Side-chain changes in a nanobody directed at a HepT-like protein

The nanobody covered a helical surface of a HepT-like domain-containing protein from Desulfobacteraceae, where hydrophobic side chains lay among acidic residues and lysines. All structures and binding outcomes described here came from computational prediction, and none was measured.

Target sequence: MSGKDSFLEDERKNIEKAVIMIEGLTEKTDLSKYEVIALGTLLQNIYTGIEGIIRYQLQNMGVRLQKDENWHKNLLMKSREHGIISDAQFEGLLELLLFRHMHMHGYGFMLDETRLRELAAPVPDLCKGFLKNQNK

Starting nanobody: EVQLVESGGGLVQAGGSLGLSCSASGLTVSDYSMGWYRQAPGKQREFVARIGLFDGTYYADTVKGRFTISRDNAKNTVYLQMNSLKPEDTAVYYCSSRDSRGRDYWGQGTLVTVSS

Co-folded model of the target and the binder:
């Protein structure tokens, strides 16, 4: 490989920055309304970034990705089947996917700080484990 | 099993500096979010500083600009450099490790006394 794969390197850095910001927010005792919204956005960014890396890797392995109404979940299932993510990572990513779906569709969910903190708690470990496994 | 052992506490004059160390055994400090908390007599334990899994650092407002957290993975040790110390910084300082569920595990603590 004559150069580095800049997509993967950029996504890794972006995920790391997002985790750093999440950790900074979750360390605070109280979050403002704006910080609660930011925490939700960062969690969505984590999922999207990891999904992009997974998609890139499955494509590089020659895995065909069929697009249907369960596209995102099928992507996660295939990544687990091909050893890109562990069972624990799959479960964590599925929780983030469900959060992203609810958040993106605007079904009147009010962002709840307590539930966001619960969702966020395993994210640093999830990301650390995922990014460690992306080593060439 | 897991042990977190703080050292470096003592008596220091206001305006002075002091470095704390936390030696870990039974865990690898690079695998955990590591932190420092403190407890003054009659008060609740309060957050001081944390270094996360990607080396982001976080500080309580009361110590920002004066305290610096760091870690040395080769020595399996976490540090807290405390500068411009105030009598209000007097407390027992505890090293902590945070697991993936957000639970904190604690050391025994080291006493820091800042005299006026």
């Amino acid at each position: 490989m004559s150069g580095k794969d800049s997509f993967l390197e950029d996504e890794r850095k972006n995920i790391e920055k997002a985790v750093i910001m999440i950790e900074g927010l979750t360390e605070k005792t109280d979050l403002s309304k704006y910080e609660v919204i930011a925490l939700g956005t960062l969690l969505q960014n984590i999922y999207t970034g990891i999904e992009g890396i997974i998609r890139y890797q499955l494509q590089n392995m020659g895995v065909r990705l069929q697009k249907d109404e369960n596209w995102h979940k099928n992507l996660l299932m295939k990544s687990r089947e091909h050893g890109i993510i562990s069972d624990a990572q799959f479960e964590g990513l599925l929780e983030l996917l469900l959060f992203r779906h609810m958040h993106m569709h605007g079904y009147g969910f009010m962002l709840d700080e307590t539930r966001l903190r619960e969702l966020a708690a395993p994210v640093p470990d999830l990301c650390k484990g995922f990014l460690k496994n992306q080593n060439k | 099993e897991v042990q977190l052992v703080e050292s470096g506490g003592g008596l220091v004059q206001a305006g002075g500096s002091l470095g704390l160390s936390c030696s870990a055994s039974g865990l690898t400090v690079s695998d955990y979010s590591m932190g420092w908390y403190r407890q003054a007599p009659g008060k609740q334990r309060e957050f001081v500083a944390r270094i996360g899994l990607f080396d982001g650092t976080y500080y309580a407002d009361t110590v920002k600009g004066r305290f610096t957290i760091s870690r040395d993975n080769a020595k399996n040790t976490v540090y807290l450099q405390m500068n411009s110390l105030k009598p209000e910084d007097t407390a027992v300082y505890y090293c902590s490790s945070r697991d993936s569920r957000g639970r904190d595990y604690w050391g025994q603590g080291t006493l820091v006394t800042v005299s006026s």

Residues were numbered sequentially along each chain, without an antibody numbering scheme. In the starting model, the binder's CDR2 lay across two target segments, E16 to E27 and P124 to L131, while framework residues Y37 and F47 met target E27. Each design was made from the best one so far, called the parent, and compared with it.

The first design carried D31R/G52H. Binder D31, in CDR1, had grazed target D125, and G52, in CDR2, had grazed target E23. Here the changes sharply lowered predicted binding, and no reliable pose emerged. A ring may not have fitted where glycine sat, although the charge reversal could also have contributed.

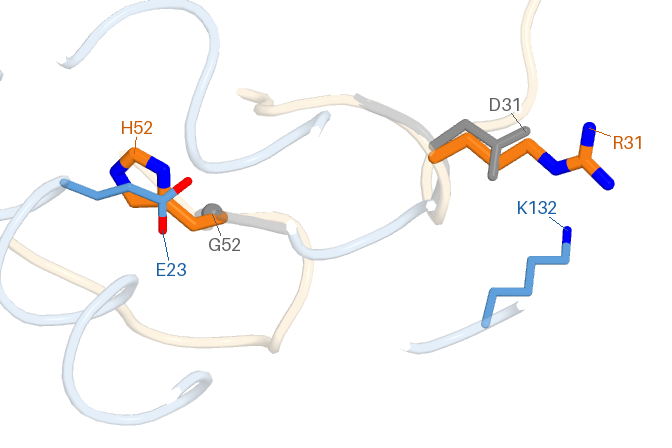
D31R/G52H overlaid on the parent's pose near target E23 and K132, with old side chains gray, new ones orange and target residues blue. Each close-up shows one of several predicted models, with close polar atoms joined by dashes; some don't hold up in repeat predictions, and the text doesn't count them.

R50K/L53P altered two CDR2 residues. R50 had formed a salt bridge with target E27, while L53 had rested against target P124, D125 and K128 and made backbone hydrogen bonds to E23 and K128. Against the parent, this design was predicted to be a much poorer binder. Its placement was uncertain, possibly because proline lacks an amide hydrogen and restricts the backbone.

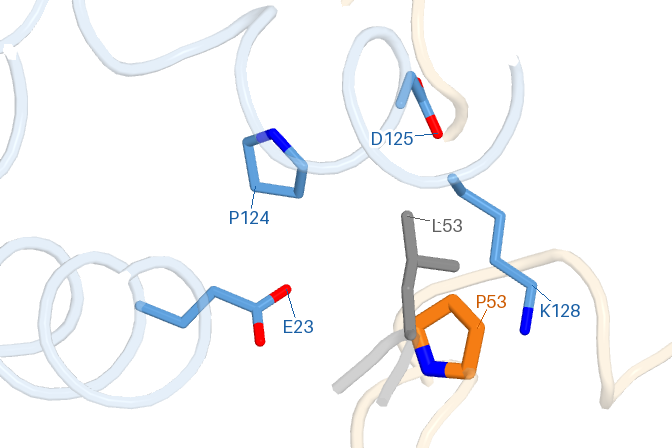
L53P overlaid on the parent's pose, with target E23, P124, D125 and K128.

L53H/F54W changed the same leucine and its neighbor F54, which had nestled among target E16, V19, I20, C127, K128 and L131. Computed binding afterward was far weaker, with no dependable binding mode. Tryptophan may have overfilled this largely hydrophobic site, or histidine may have replaced the leucine's packing poorly.

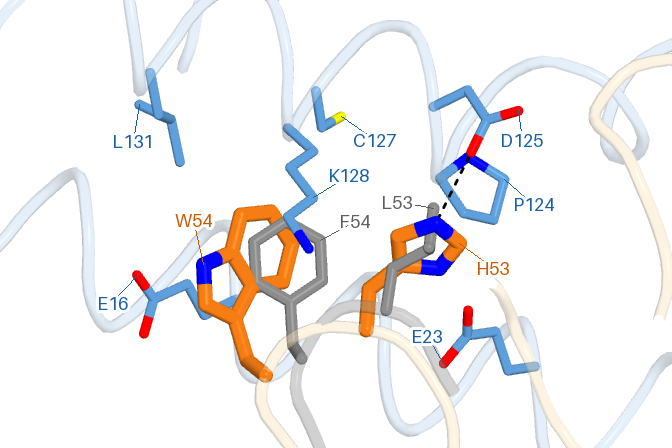
L53H/F54W with target E16, E23, P124, D125, C127, K128 and L131.

G52N/R101V replaced the glycine beside target E23 and a CDR3 arginine that had only brushed target A121. The pair strongly disfavored binding in the model, leaving the pose unresolved. Since the arginine had made so little contact, crowding at binder position 52 seemed the likelier cause.

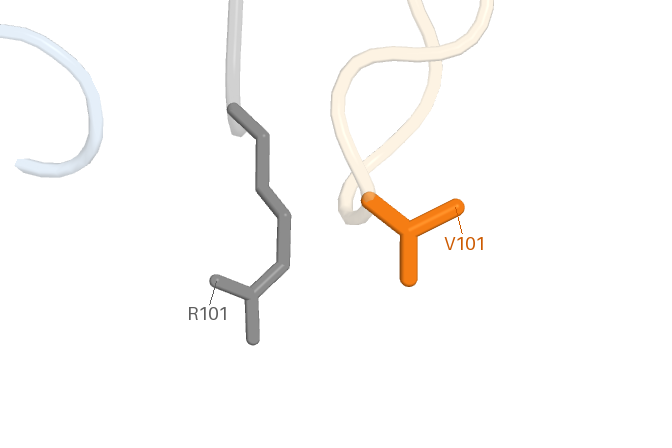
R101V overlaid on the parent's pose, with no target residue near enough to show.

G52H/S100R combined the histidine substitution with a change at CDR3 S100, which had lain against target D125 and hydrogen-bonded to it through the backbone. Here modelled binding fell steeply, and the nanobody could not be placed reliably. Every design lacking G52 had behaved this way, suggesting a need for glycine, though it was never changed alone.

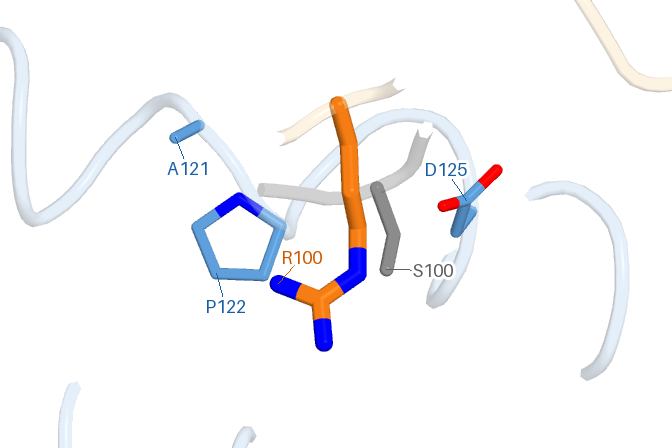
S100R with target A121, P122 and D125.

L53P/F54L changed the two CDR2 residues that had both leaned on target K128. The result was expected to be a far poorer binder than the parent. No convincing pose was found; proline may have distorted the loop, and leucine offered less surface to target V19, I20 and L131.

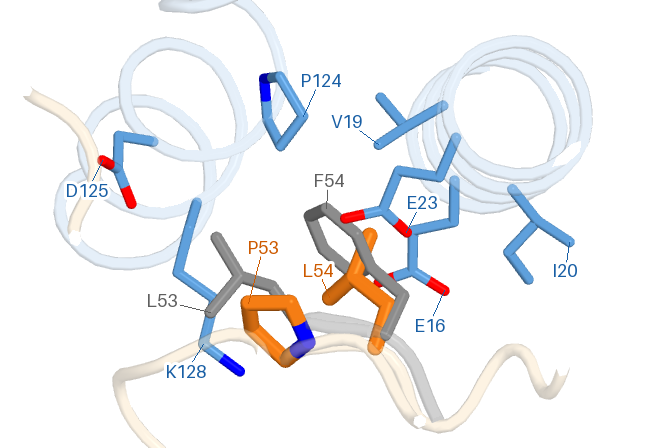
L53P/F54L overlaid on the parent's pose, with target E16, V19, I20, E23, P124, D125 and K128.

In Y58V/R98M, the CDR2 tyrosine had covered target I20, E23 and G24, hydrogen-bonding to E23 and the I20 backbone, and the CDR3 arginine had paired with target E27. Predicted binding was much weaker, without a settled pose. Losing a broad ring and a salt bridge together plausibly removed too much support.

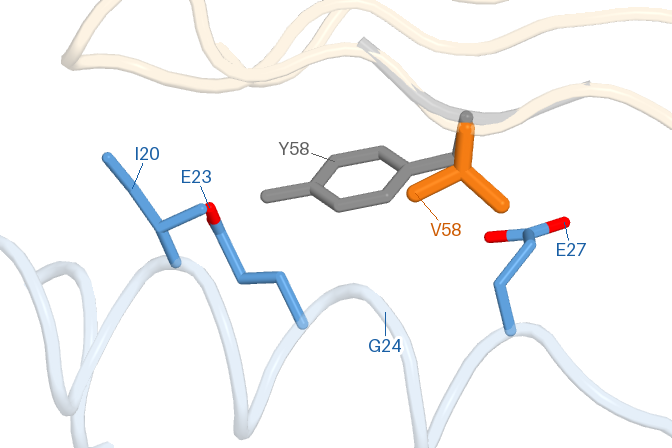
Y58V overlaid on the parent's pose, with target I20, E23, G24 and E27.

L53Y/R101K changed the leucine over target P124, D125 and K128 and the arginine near target A121. These changes favored predicted binding, and the design became the parent. Y53 kept the leucine's packing partners and backbone hydrogen bonds, while K101 made no lasting contact. The larger ring may have covered this patch more fully, but its contribution was not isolated.

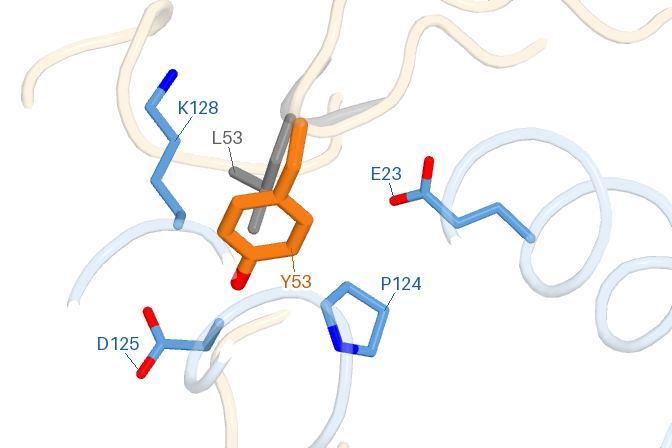
L53Y with target E23, P124, D125 and K128.

D55G/Y58F replaced a CDR2 aspartate with no persistent target contact and the tyrosine hydrogen-bonded to target I20 and E23. Here computed binding rose, and both changes were carried forward. F58 lay against target I20, E23 and G24, so the hydroxyl appeared dispensable. G55 made no steady contact, but may have eased the loop's turn or removed an unhelpful charge near an acidic surface.

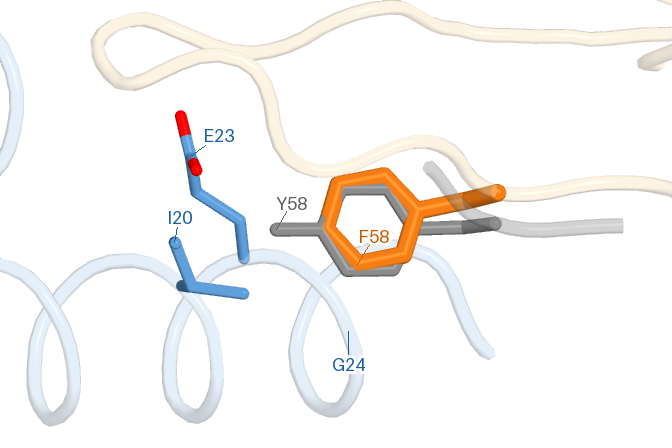
Y58F with target I20, E23 and G24.

R50K/G56K changed the arginine paired with target E27 and a CDR2 glycine that had skimmed target I20. The design was predicted to be a poorer binder than the parent. K50 kept the salt bridge and added a hydrogen bond to the target E23 backbone, and K56 settled against I20. However, binder R98 lost its bridge to E27 and F54 lost contact with target C127, which may have outweighed those gains.

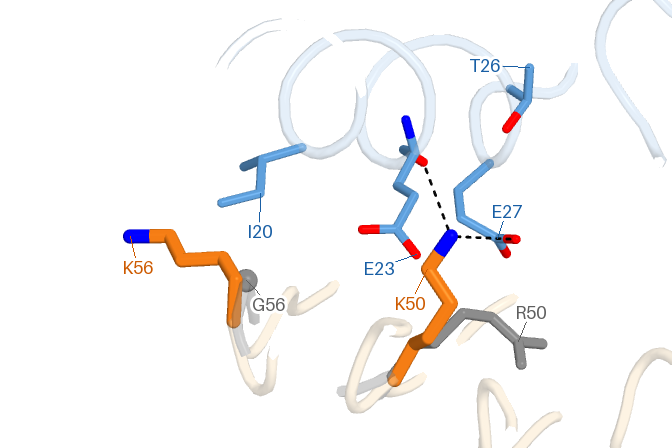
R50K/G56K with target I20, E23, T26 and E27.

F54M/G56I replaced the ring between target V19, I20 and L131 and the same glycine near I20. Modelled binding was far weaker, and no trustworthy pose remained. Flexible methionine may have filled the site less well than phenylalanine, or branched isoleucine may have strained the loop.

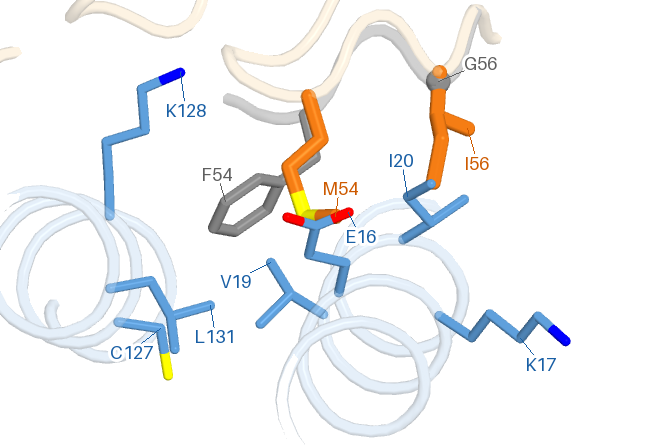
F54M/G56I overlaid on the parent's pose, with target E16, K17, V19, I20, C127, K128 and L131.

F58H/S100F changed the ring over target I20, E23 and G24 and the serine against target D125. The pair strongly disfavored computed binding. Both new side chains kept the same partners, so the contacts did not explain the drop. A more polar ring beside I20, or a greasy one beside D125, may have been a poor match.

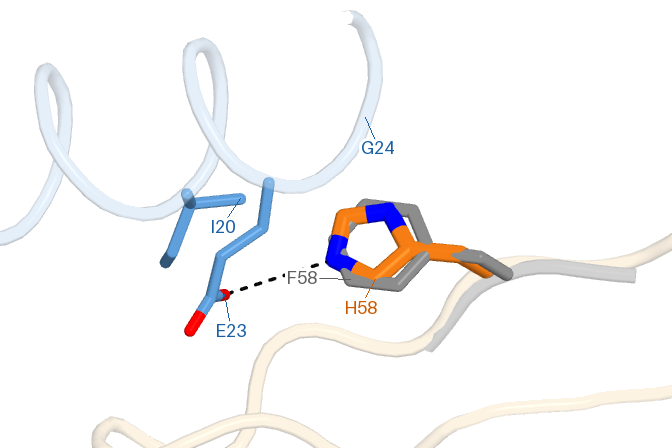
F58H with target I20, E23 and G24.

S30N/F58W altered CDR1 S30, whose backbone had hydrogen-bonded to target K128 in this parent, and the phenylalanine over target G24. Here predicted binding dropped markedly, and the pose became uncertain. Tryptophan was perhaps too large to lie along the helix, though an effect of N30 could not be excluded.

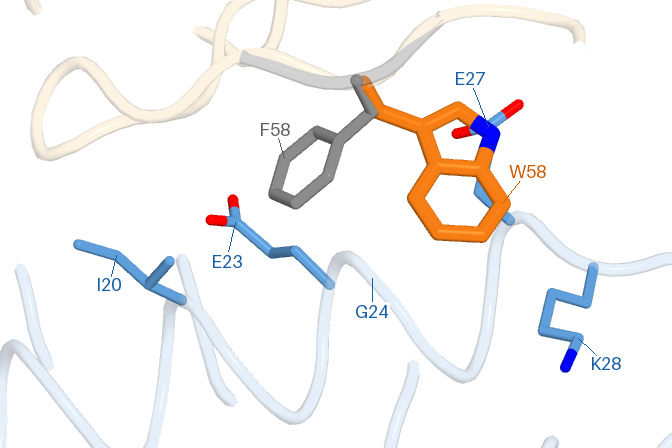
F58W overlaid on the parent's pose, with target I20, E23, G24, E27 and K28.

S30Q/S100W replaced the serines that had met target K128 and D125, respectively. Relative to the parent, a poorer binder was predicted. Q30 lost the hydrogen bond and only grazed K128, while W100 rested on D125. The missing bond, or bulk beside that carboxylate, may have been responsible.

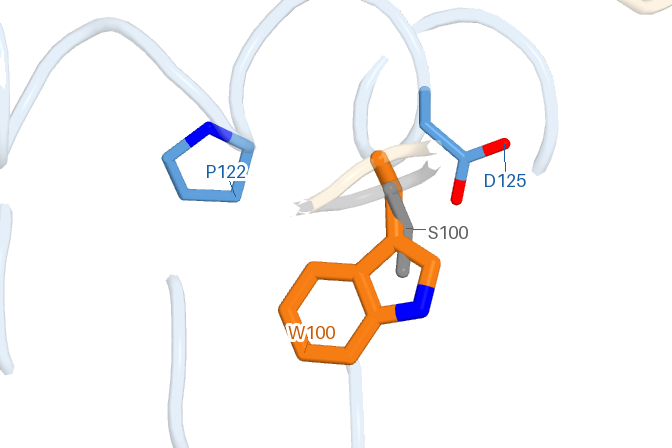
S100W with target P122 and D125.

T57I/D104N changed a CDR2 and a CDR3 residue, neither in steady contact with the target. Predicted binding was stronger, and both changes were kept. The new residues also made no stable contact, but binder Y53 gained a hydrogen bond to target D125, while the S30 bond to K128 and the S100 contact with D125 disappeared. The benefit was probably indirect, through loop shape or reduced negative charge.

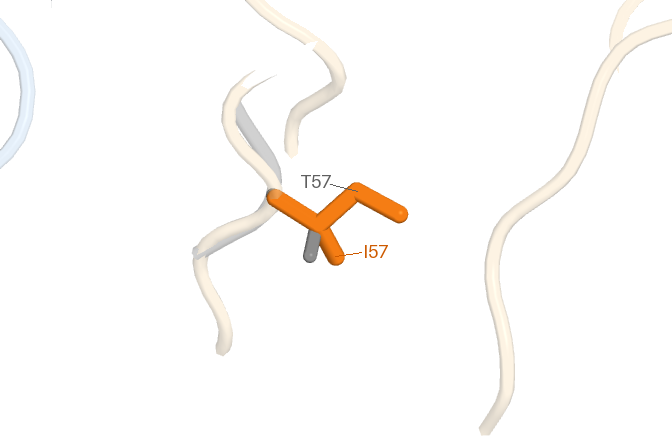
T57I, with no target residue near enough to show.

This design, L53Y/D55G/T57I/Y58F/R101K/D104N relative to the start, was the best overall. It was predicted to bind far better than the starting nanobody, with a confidently modelled interface that included a salt bridge from binder D31 to target K132.

Final nanobody: EVQLVESGGGLVQAGGSLGLSCSASGLTVSDYSMGWYRQAPGKQREFVARIGYFGGIFYADTVKGRFTISRDNAKNTVYLQMNSLKPEDTAVYYCSSRDSKGRNYWGQGTLVTVSS

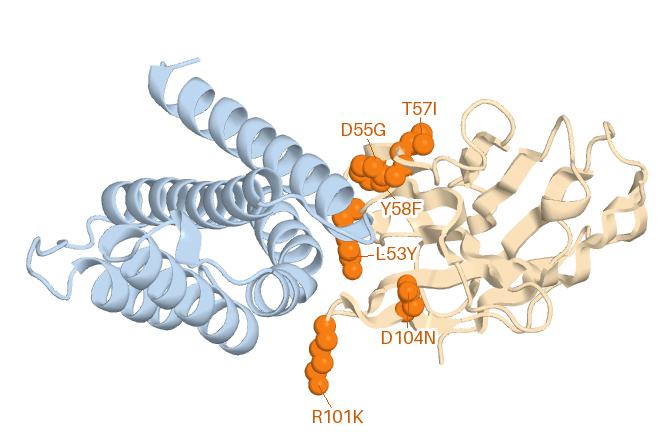
The final complex, with the target pale blue, the binder pale orange and side chains differing from the start as orange spheres.

Taken together, the predictions favored an aromatic CDR2: tyrosine at binder position 53 over target P124, D125 and K128, phenylalanine at 54 in the site lined by V19, I20, C127 and L131, and phenylalanine at 58 over I20, E23 and G24. They also favored keeping binder R50 and R98 paired with target E27, supported by Y37 and F47. Designs fared worse when they replaced binder G52, G56, F54 or S30, or placed proline or histidine at 53, valine, histidine or tryptophan at 58, or a large side chain at 100. Because changes always came in pairs, each of these preferences remained an inference.